# Antibody Fv variants against a bacterial copper chaperone

A histidine lying between two cysteines, near the start of a helix, marks the site on this bacterial copper chaperone that the starting antibody Fv covers. All structures and binding outcomes described here are computed, not measured.

Target sequence: MTITLTVNGMNCGHCTQTITKAIMAIDAKATVETDIPSKTVKVSTEVDREKISAAVVDAGYDVLSIV

Starting design: VH: EVQLVESGGGLVQPGGSLRLSCAASGFTFNGKWMNWVRQAPGKGLEWVGEILKLGPNVTTHYAESVKGRFTISRDDSKNSLYLQMNSLKTEDTAVYYCARLDISDDDDYDELAHVDPWGQGTTVTVSS VL: DIVMTQTPLSLSVTPGQPASISCKSSQSLLFRKGIYLLNWVLQKPGQSPQRLIYEASNRDSGVPDRFSGSGSGTDFTLKISRVEAEDVGVYYCMQFYLYVTFGQGTKLEIK

Structure prediction before any mutation:
Amino acid sequence: MTITLTVNGMNCGHCTQTITKAIMAIDAKATVETDIPSKTVKVSTEVDREKISAAVVDAGYDVLSIV
Amino acid sequence: EVQLVESGGGLVQPGGSLRLSCAASGFTFNGKWMNWVRQAPGKGLEWVGEILKLGPNVTTHYAESVKGRFTISRDDSKNSLYLQMNSLKTEDTAVYYCARLDISDDDDYDELAHVDPWGQGTTVTVSS
Amino acid sequence: DIVMTQTPLSLSVTPGQPASISCKSSQSLLFRKGIYLLNWVLQKPGQSPQRLIYEASNRDSGVPDRFSGSGSGTDFTLKISRVEAEDVGVYYCMQFYLYVTFGQGTKLEIK
């Protein structure tokens, strides 16, 4: 299933690396597509959206929305 | 000892293709941003592109001057970085360096994270 | 794209005198508390580039302590307290916050 997060503070390449690592720590098989201009993180995962969002928040980034 | 060794440079005609390789050793290659940087004769350093691979997730970015013509790839099982160059132009003539341009990382030993991440370069000449 | 502006582009220095190179970025390079994604690189004549300073202020292994990096946000400085003959070459600042951009380079010569 695909989850799209809108994330504040994802302004750099290492920001995307940090976010991707955080998500993969709770689902090593997740595919993660980041886009800095649109502030989006698209995640293909079987893990709950709330756990994905919490992982991103714990990595130091604000989650503005989840769809 | 951290080492990056480029190979595959040579003389090629405009419109031709060439594939460069970079062999890495002495640091954790997996999970690092790896880069190609070039230097035309008598000119400054110019970024060519970057690649990050995290498990199934591959991200690449390219300088506008090479977008659509160059492709960066990596094989983490061989600690190798590649640059496929197609539709070469005379302005692509340069020494090509592979480089680790990433933060000093918690994933490496602290000592190894601060070693010079540049290779010796391989020369590409595009000339009729 | 993040633009990196180096000044001066050329220095001619008497041995033993100090040198200072400024690097300004078009936006903040702050990744996390105290970590700026800016390195200083030296290319000596006929050699590959070599990193001198990583993350704004940390000297690489084997770099003499007469080299120091400082700065934050968008303004960064490389200082050489006493220039020696072996310091000749071209100094680049570079950012890797978003993609990679190099400054124009500062050529240091001994006069």

Binder residues carry H: for the heavy chain or L: for the light chain, and target residues have no prefix. Numbering is sequential along each chain, without an antibody scheme.

In the starting design, which is the first lead, the light chain covers Asn11 through Cys15, while CDR-H3 meets His14. CDR-H2 lies along the helix from Gln17 to Met24 and reaches the strand at Thr31 and Val32.

## L:p.Tyr97Ala

Predicted binding with L:p.Tyr97Ala improves. The CDR-L3 tyrosine rests against Asn11 and Cys12 and shares a backbone hydrogen bond with Gly13, whereas alanine only grazes them. H:Trp33 now bonds to the Gly13 backbone and the L:Leu30 backbone to Asn11, although H:Asp102 and L:Phe31 let go of His14. A smaller side chain may let its neighbours settle around the cysteine loop. This variant becomes the current lead.

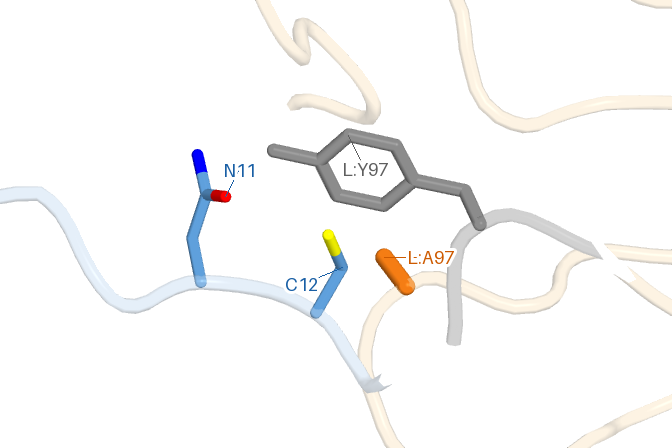
L:p.Tyr97Ala beside Asn11 and Cys12, with the old side chain gray, the new one orange and target residues blue. Only one of the repeated predictions is pictured each time, with dashes for its possible hydrogen bonds; only those that persist from model to model count as bonds in the text.

## H:p.Trp33Leu + L:p.Leu98Ile

When H:p.Trp33Leu + L:p.Leu98Ile is introduced into the current lead, modelled binding weakens. The CDR-H1 tryptophan covers Gly13 and bonds to its backbone; leucine, smaller and without a side-chain donor, merely brushes Gln17. In CDR-L3, isoleucine gives up the packing against Ile36 and Pro37. Either loss could be responsible, and neither change is kept.

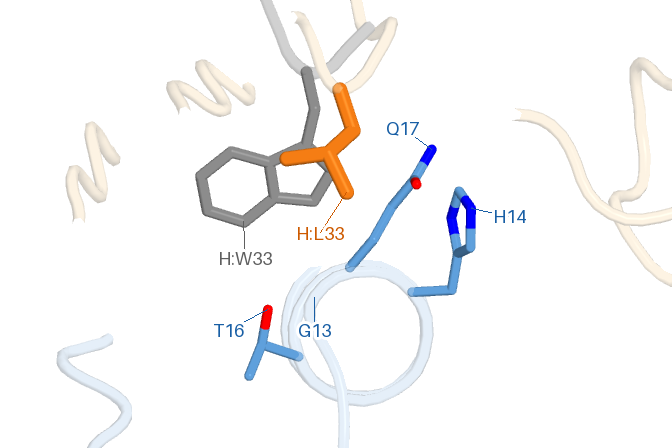
H:p.Trp33Leu with Gly13, His14, Thr16 and Gln17.

## H:p.Pro56Ile

The H:p.Pro56Ile change seems to hurt predicted binding. The CDR-H2 proline skims Met24, Ala28 and Ala30, while isoleucine sits against Thr31. Contacts with His14 and Gln17 appear elsewhere, but H:Asn57 leaves Thr20 and the hydrogen bonds to Gly13 and Asn11 disappear. In this setting the losses may outweigh the gains, and the lead stands.

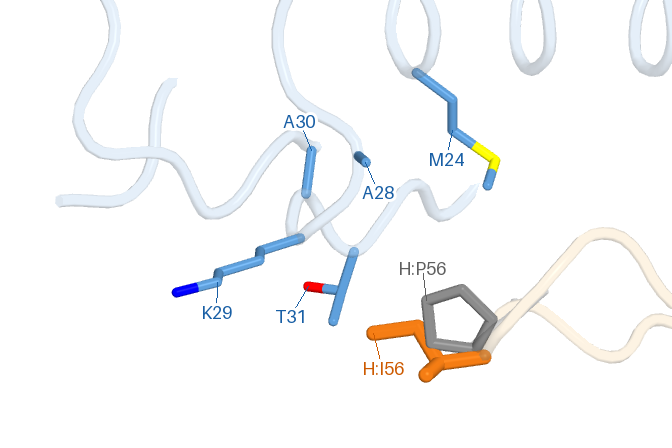
H:p.Pro56Ile with Met24 and the stretch from Ala28 to Thr31.

## L:p.Leu98Gly

The L:p.Leu98Gly variant is expected to bind much more weakly than the current lead. Glycine has no side chain to lay against Ile36 and Pro37 and only grazes Cys12. Hydrogen bonds to Asn11, Gly13 and Gly60 give way to others at His14 and Gln17. The lost hydrophobic contact may go uncompensated in this background, so the variant is set aside.

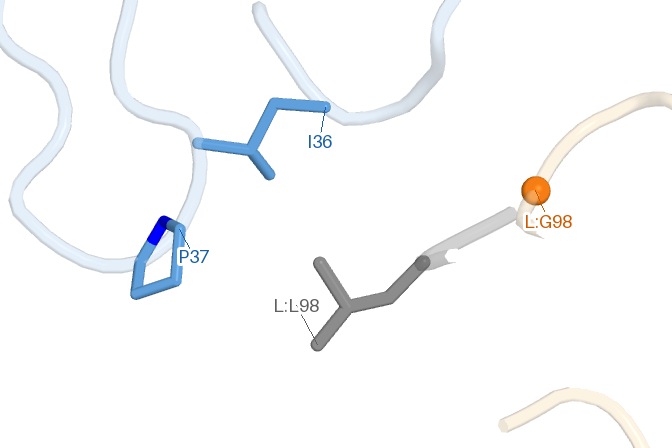
L:p.Leu98Gly beside Ile36 and Pro37.

## H:p.Leu54Ser + L:p.Arg32Trp

Per the model, binding after H:p.Leu54Ser + L:p.Arg32Trp moves sharply downward, and the complex has no reliable placement. In the current lead, the CDR-H2 leucine lies across Gln17, Thr20 and Lys21, and the CDR-L1 arginine bonds to Tyr61 and the Gly60 backbone. Serine offers little nonpolar surface and tryptophan lacks arginine's flexible polar reach, so both ends of the site may suffer. The pair is dropped.

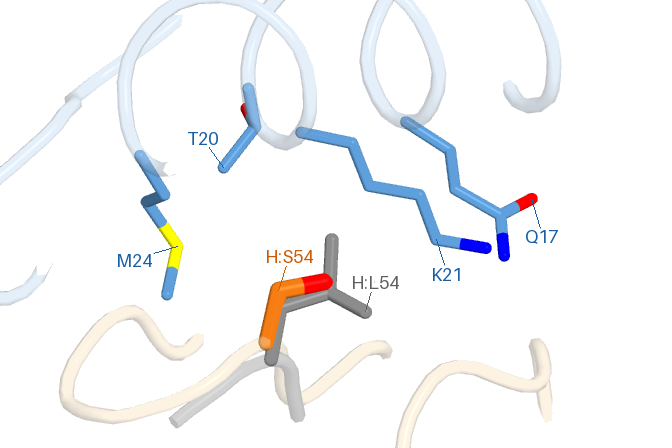
H:p.Leu54Ser with Gln17, Thr20, Lys21 and Met24.

## H:p.Pro56Ile + H:p.Ala113Tyr + L:p.Phe31Trp + L:p.Leu98Gly

Computed binding with H:p.Pro56Ile + H:p.Ala113Tyr + L:p.Phe31Trp + L:p.Leu98Gly improves, and the pose shifts. In CDR-L1, tryptophan covers His14 and Cys15, where phenylalanine covers Cys12 and Cys15. H:Ile56 meets Thr31, L:Gly98 gives up Ile36 and Pro37, and H:Tyr113 in CDR-H3 makes no lasting contact. H:Trp33 trades its Gly13 hydrogen bond for one to Gln17 and gains packing on His14 and Gln17.

Two of these changes are unfavourable alone, so their effect appears to depend on context. Broad aromatic rings around His14 may suit the new pose, but no single change can be credited. All four enter the current lead.

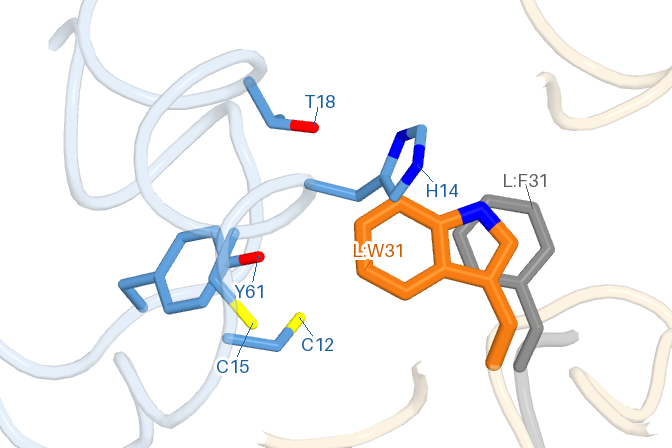
L:p.Phe31Trp with Cys12, His14, Cys15, Thr18 and Tyr61, the old binder laid onto the new pose.

## H:p.Gly31Gln + H:p.Glu50Thr + H:p.Ile56Tyr + H:p.Asn57Leu

When H:p.Gly31Gln + H:p.Glu50Thr + H:p.Ile56Tyr + H:p.Asn57Leu is introduced, predicted binding is greatly weakened and the pose becomes uncertain. In the lead, H:Gly31 and H:Glu50 only skim the helix, and H:Ile56 rests on Thr31. H:Asn57 bonds to the backbone of Ala30 and Val32, which a leucine side chain cannot do. That is a plausible cause, though added bulk at H:31 or H:56 could contribute. None is retained.

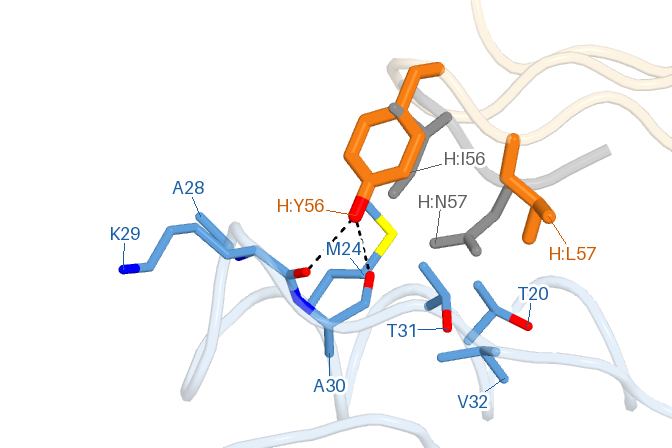
H:p.Asn57Leu + H:p.Ile56Tyr with Thr20, Met24 and Ala28 through Val32.

## L:p.Val100Pro

The L:p.Val100Pro change seems to do almost nothing to modelled binding. Neither residue at this CDR-L3 position stays in contact with the target, and the loop apparently tolerates proline's restricted backbone. The current lead is unchanged.

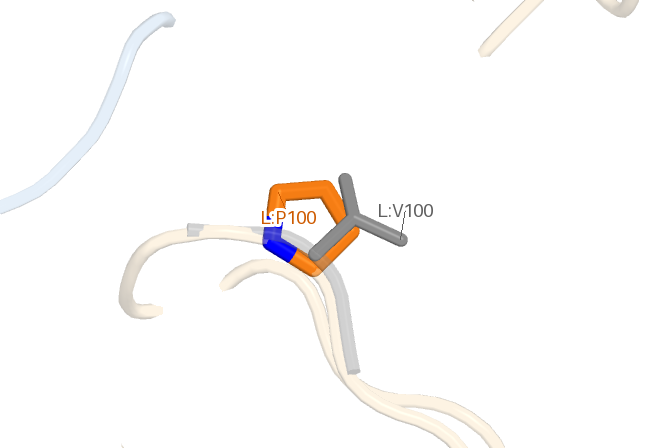
L:p.Val100Pro, with no target residue near enough to draw.

## H:p.Leu101Phe

The H:p.Leu101Phe variant is predicted to bind on par with the current lead. Both side chains at this CDR-H3 position only brush His14, so the ring adds no real packing. A salt bridge from H:Asp108 to Lys21 is lost at little apparent cost. The change is not adopted.

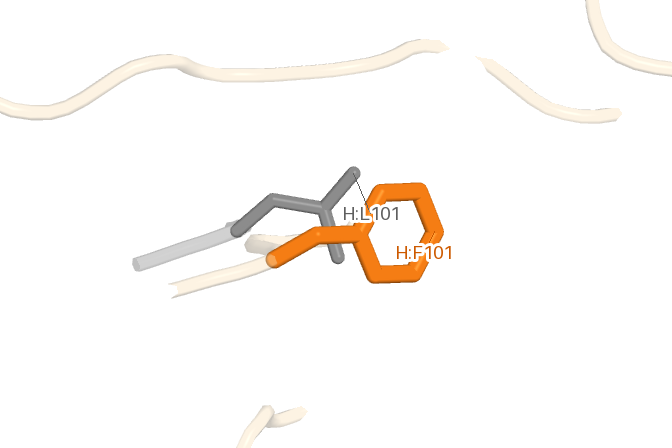
H:p.Leu101Phe, with no target residue within drawing range.

## H:p.Thr59Asn + H:p.Ile103Phe + L:p.Ala97Leu + L:p.Tyr99Phe

Per the model, binding after H:p.Thr59Asn + H:p.Ile103Phe + L:p.Ala97Leu + L:p.Tyr99Phe falls far below the current lead. H:Asn59 gains a hydrogen bond to Thr34, the phenylalanines preserve contact with His14 and Ile36, and L:Leu97 grazes Cys12 and His14. However, H:Trp33 loses its hold on Gly13 and Gln17. Extra bulk near His14 may displace the helix from that tryptophan. The variant is discarded.

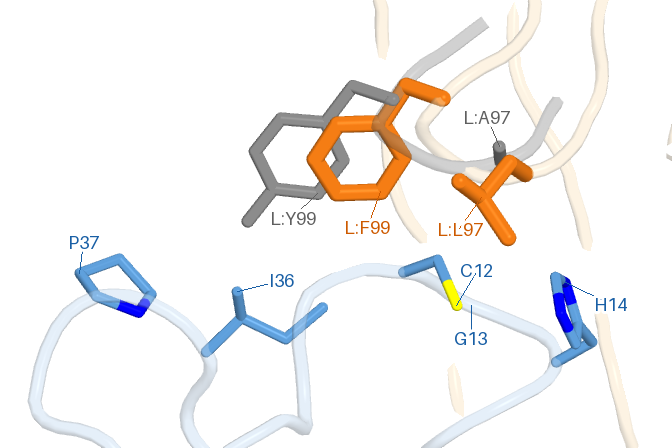
L:p.Tyr99Phe + L:p.Ala97Leu with Cys12, Gly13, His14, Ile36 and Pro37.

## H:p.Trp33Gln + H:p.Asn57Leu + L:p.Arg32Asn + L:p.Tyr99Phe

Predicted binding with H:p.Trp33Gln + H:p.Asn57Leu + L:p.Arg32Asn + L:p.Tyr99Phe worsens greatly, and no dependable pose emerges. The changes remove the indole on the helix, the amide bonded to Ala30 and Val32, and the arginine reaching Ala59 and Tyr61. L:99, beside Ile36, loses only a hydroxyl. With several likely anchors gone together, their shares cannot be separated. The lead stands.

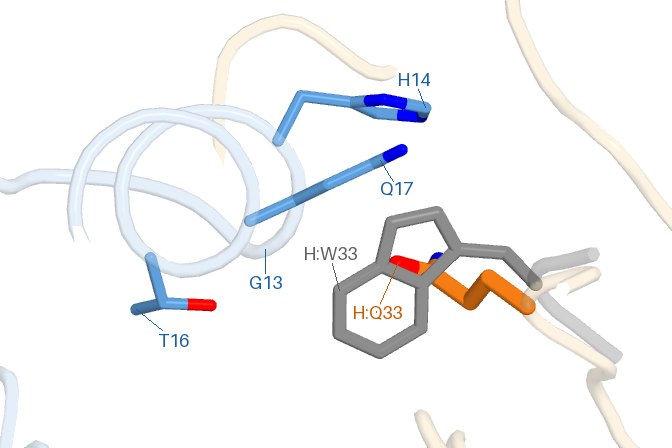
H:p.Trp33Gln with Gly13, His14, Thr16 and Gln17, the variant laid onto the earlier design's pose.

## H:p.Phe29Ile + H:p.Tyr109Asp

When H:p.Phe29Ile + H:p.Tyr109Asp is introduced, computed binding weakens. Neither position, in CDR-H1 and CDR-H3 respectively, holds the target before or after. Yet H:Asp106 and H:Asp108 lose their salt bridges to Lys21. The effect is probably indirect, perhaps because another negative charge rearranges an already acidic loop or because internal packing changes. Neither change is carried forward.

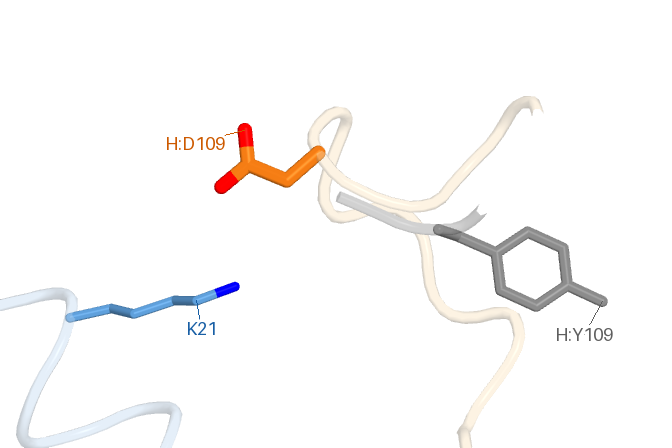
H:p.Tyr109Asp with Lys21, the old binder laid onto the new pose.

## H:p.Ile56Lys + L:p.Trp31Phe + L:p.Ala97Met + L:p.Tyr99His

The H:p.Ile56Lys + L:p.Trp31Phe + L:p.Ala97Met + L:p.Tyr99His combination seems to hurt predicted binding badly. L:Phe31 covers Cys12, His14 and Cys15, and L:Met97 meets Cys12. Farther out, H:Lys56 leaves Thr31, and both L:His99 and the framework residue H:His61 lose Ile36. More polar side chains may serve these outer patches poorly, although no change is isolated. The set is dropped.

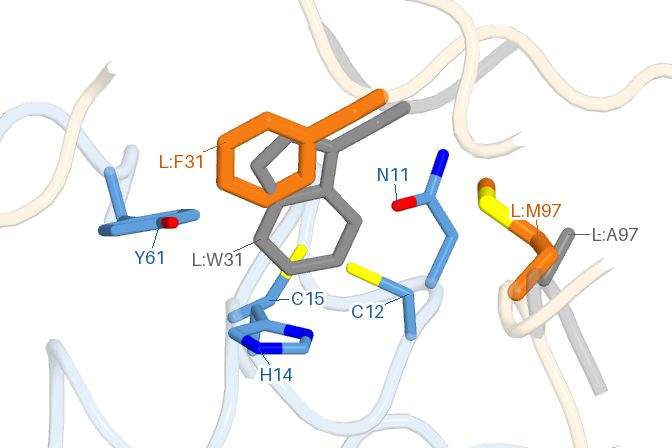
L:p.Trp31Phe + L:p.Ala97Met with Asn11, Cys12, His14, Cys15 and Tyr61, the old binder laid onto the new pose.

## H:p.Leu101Gly + L:p.Gly98Ala

The H:p.Leu101Gly + L:p.Gly98Ala variant is expected to bind far more weakly than the current lead. The changed residues lose only glancing contacts, with His14 and Cys12 respectively, which hardly explains the drop. Elsewhere, H:Trp33 comes off His14, and H:Asp106 releases Gln17 and Lys21. Glycine may loosen CDR-H3, or alanine may reshape CDR-L3. Neither is kept.

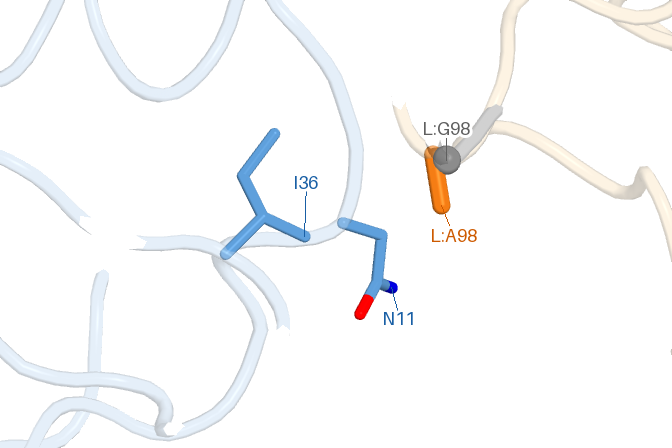
L:p.Gly98Ala with Asn11 and Ile36, the old binder laid onto the new pose.

## H:p.Gly55Ile + H:p.Leu101Tyr + L:p.Phe96Tyr + L:p.Ala97Leu

Per the model, binding after H:p.Gly55Ile + H:p.Leu101Tyr + L:p.Phe96Tyr + L:p.Ala97Leu moves steeply downward, leaving the placement unresolved. In the lead, L:Phe96 rests against His14, while H:Gly55 skims Met24, H:Leu101 skims His14 and L:Ala97 skims the cysteine loop. Every replacement is larger, so crowding is a reasonable guess. The lead stays as it is.

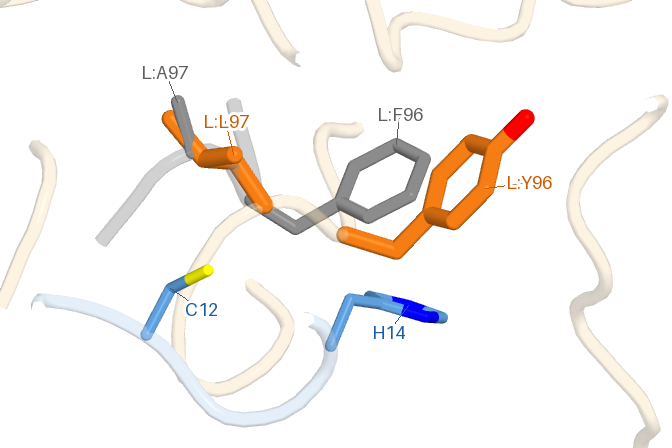
L:p.Ala97Leu + L:p.Phe96Tyr beside Cys12 and His14.

## L:p.Trp31Tyr + L:p.Phe96Val + L:p.Ala97Val + L:p.Gly98Ala

Modelled binding with L:p.Trp31Tyr + L:p.Phe96Val + L:p.Ala97Val + L:p.Gly98Ala worsens markedly. L:Tyr31 keeps His14 but swaps Cys15 for Cys12, L:Val97 gains a backbone bond to Gly13, and L:Ala98 brushes Asn11. L:Val96 loses the phenylalanine's contact with His14, and H:Trp33 no longer lies against His14 or Gln17. Thinner aromatic cover around the histidine may account for the result. The variant is set aside.

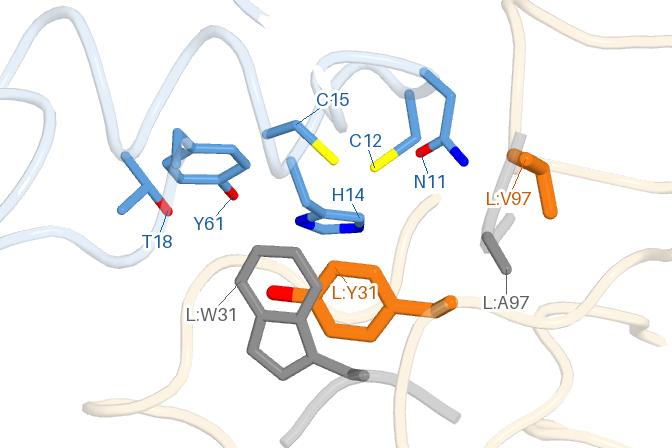
L:p.Trp31Tyr + L:p.Ala97Val with Asn11, Cys12, His14, Cys15, Thr18 and Tyr61.

## L:p.Tyr99Leu + L:p.Val100Pro

When L:p.Tyr99Leu + L:p.Val100Pro is introduced, predicted binding improves. The tyrosine sits against Ile36, whereas leucine only grazes Ile36 and Asn11, and proline makes no lasting contact. These contacts do not explain the gain. Since the proline alone is neutral in the same background, the leucine probably matters, by itself or together with it. The pair joins the current lead.

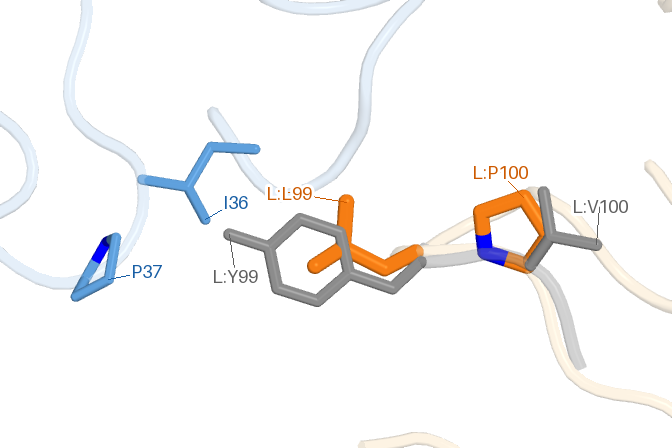
L:p.Tyr99Leu + L:p.Val100Pro with Ile36 and Pro37.

## H:p.Trp33Ser + H:p.Leu52His + H:p.Asn57Tyr + L:p.Gly98Ala

The H:p.Trp33Ser + H:p.Leu52His + H:p.Asn57Tyr + L:p.Gly98Ala combination seems to hurt computed binding severely. Serine barely reaches the helix that tryptophan covers, and H:52 moves from Gln17 to Gly13 and His14. H:Tyr57 keeps the bond to Ala30 but loses Val32, while L:Ala98 still skims Asn11 and Cys12. New hydrogen bonds to Gly13, His14 and Gln17 form elsewhere, apparently without making up the losses. None of the changes is kept.

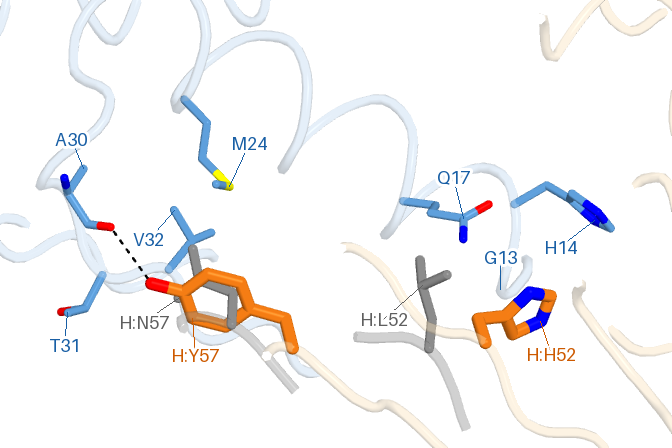
H:p.Asn57Tyr + H:p.Leu52His with Gly13, His14, Gln17, Met24 and Ala30 through Val32.

## The resulting design

The best design overall carries H:p.Pro56Ile + H:p.Ala113Tyr + L:p.Phe31Trp + L:p.Tyr97Ala + L:p.Leu98Gly + L:p.Tyr99Leu + L:p.Val100Pro. It is predicted to bind far better than the starting design, and its interface is modelled with confidence.

Final design: VH: EVQLVESGGGLVQPGGSLRLSCAASGFTFNGKWMNWVRQAPGKGLEWVGEILKLGINVTTHYAESVKGRFTISRDDSKNSLYLQMNSLKTEDTAVYYCARLDISDDDDYDELYHVDPWGQGTTVTVSS VL: DIVMTQTPLSLSVTPGQPASISCKSSQSLLWRKGIYLLNWVLQKPGQSPQRLIYEASNRDSGVPDRFSGSGSGTDFTLKISRVEAEDVGVYYCMQFAGLPTFGQGTKLEIK

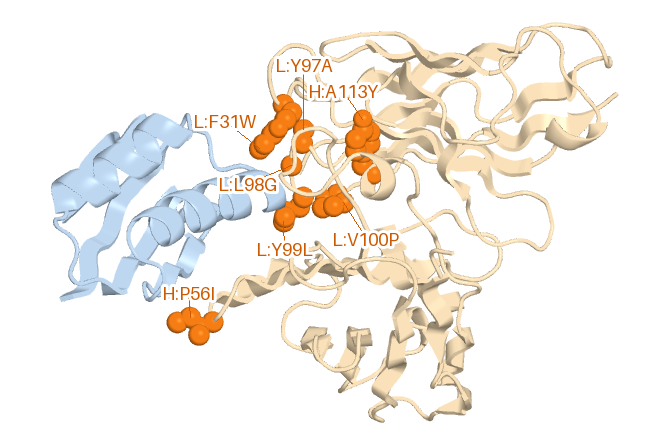
The whole final complex, with the target pale blue, the binder pale orange and side chains that differ from the start as orange spheres.

## What the target wants from a binder

The predictions favour aromatic and hydrophobic cover around His14, supplied by H:Trp33, H:Ile103, L:Trp31 and L:Phe96. Tryptophan appears to suit H:33 because it both spans the start of the helix and donates a hydrogen bond. Farther along, the favoured design places aliphatic side chains at H:52 and H:54 on the helix, and at H:56 on Thr31, with H:His61 against Ile36.

At the edges, the predictions favour polar partners: a small amide at H:57 for the Ala30 and Val32 backbone, arginine at L:32 for Ala59 and Tyr61, and an acid at H:106 for Lys21. Beside the cysteine loop they favour alanine at L:97 and, in the shifted pose, glycine at L:98 followed by leucine and proline.

They argue against replacing H:Trp33 or H:Asn57, enlarging L:97, stripping rings from around His14 or unsettling CDR-H3. Most of this evidence comes from combined changes, so it describes regions more securely than single residues, and a change that is unfavourable alone can still belong to a better combination.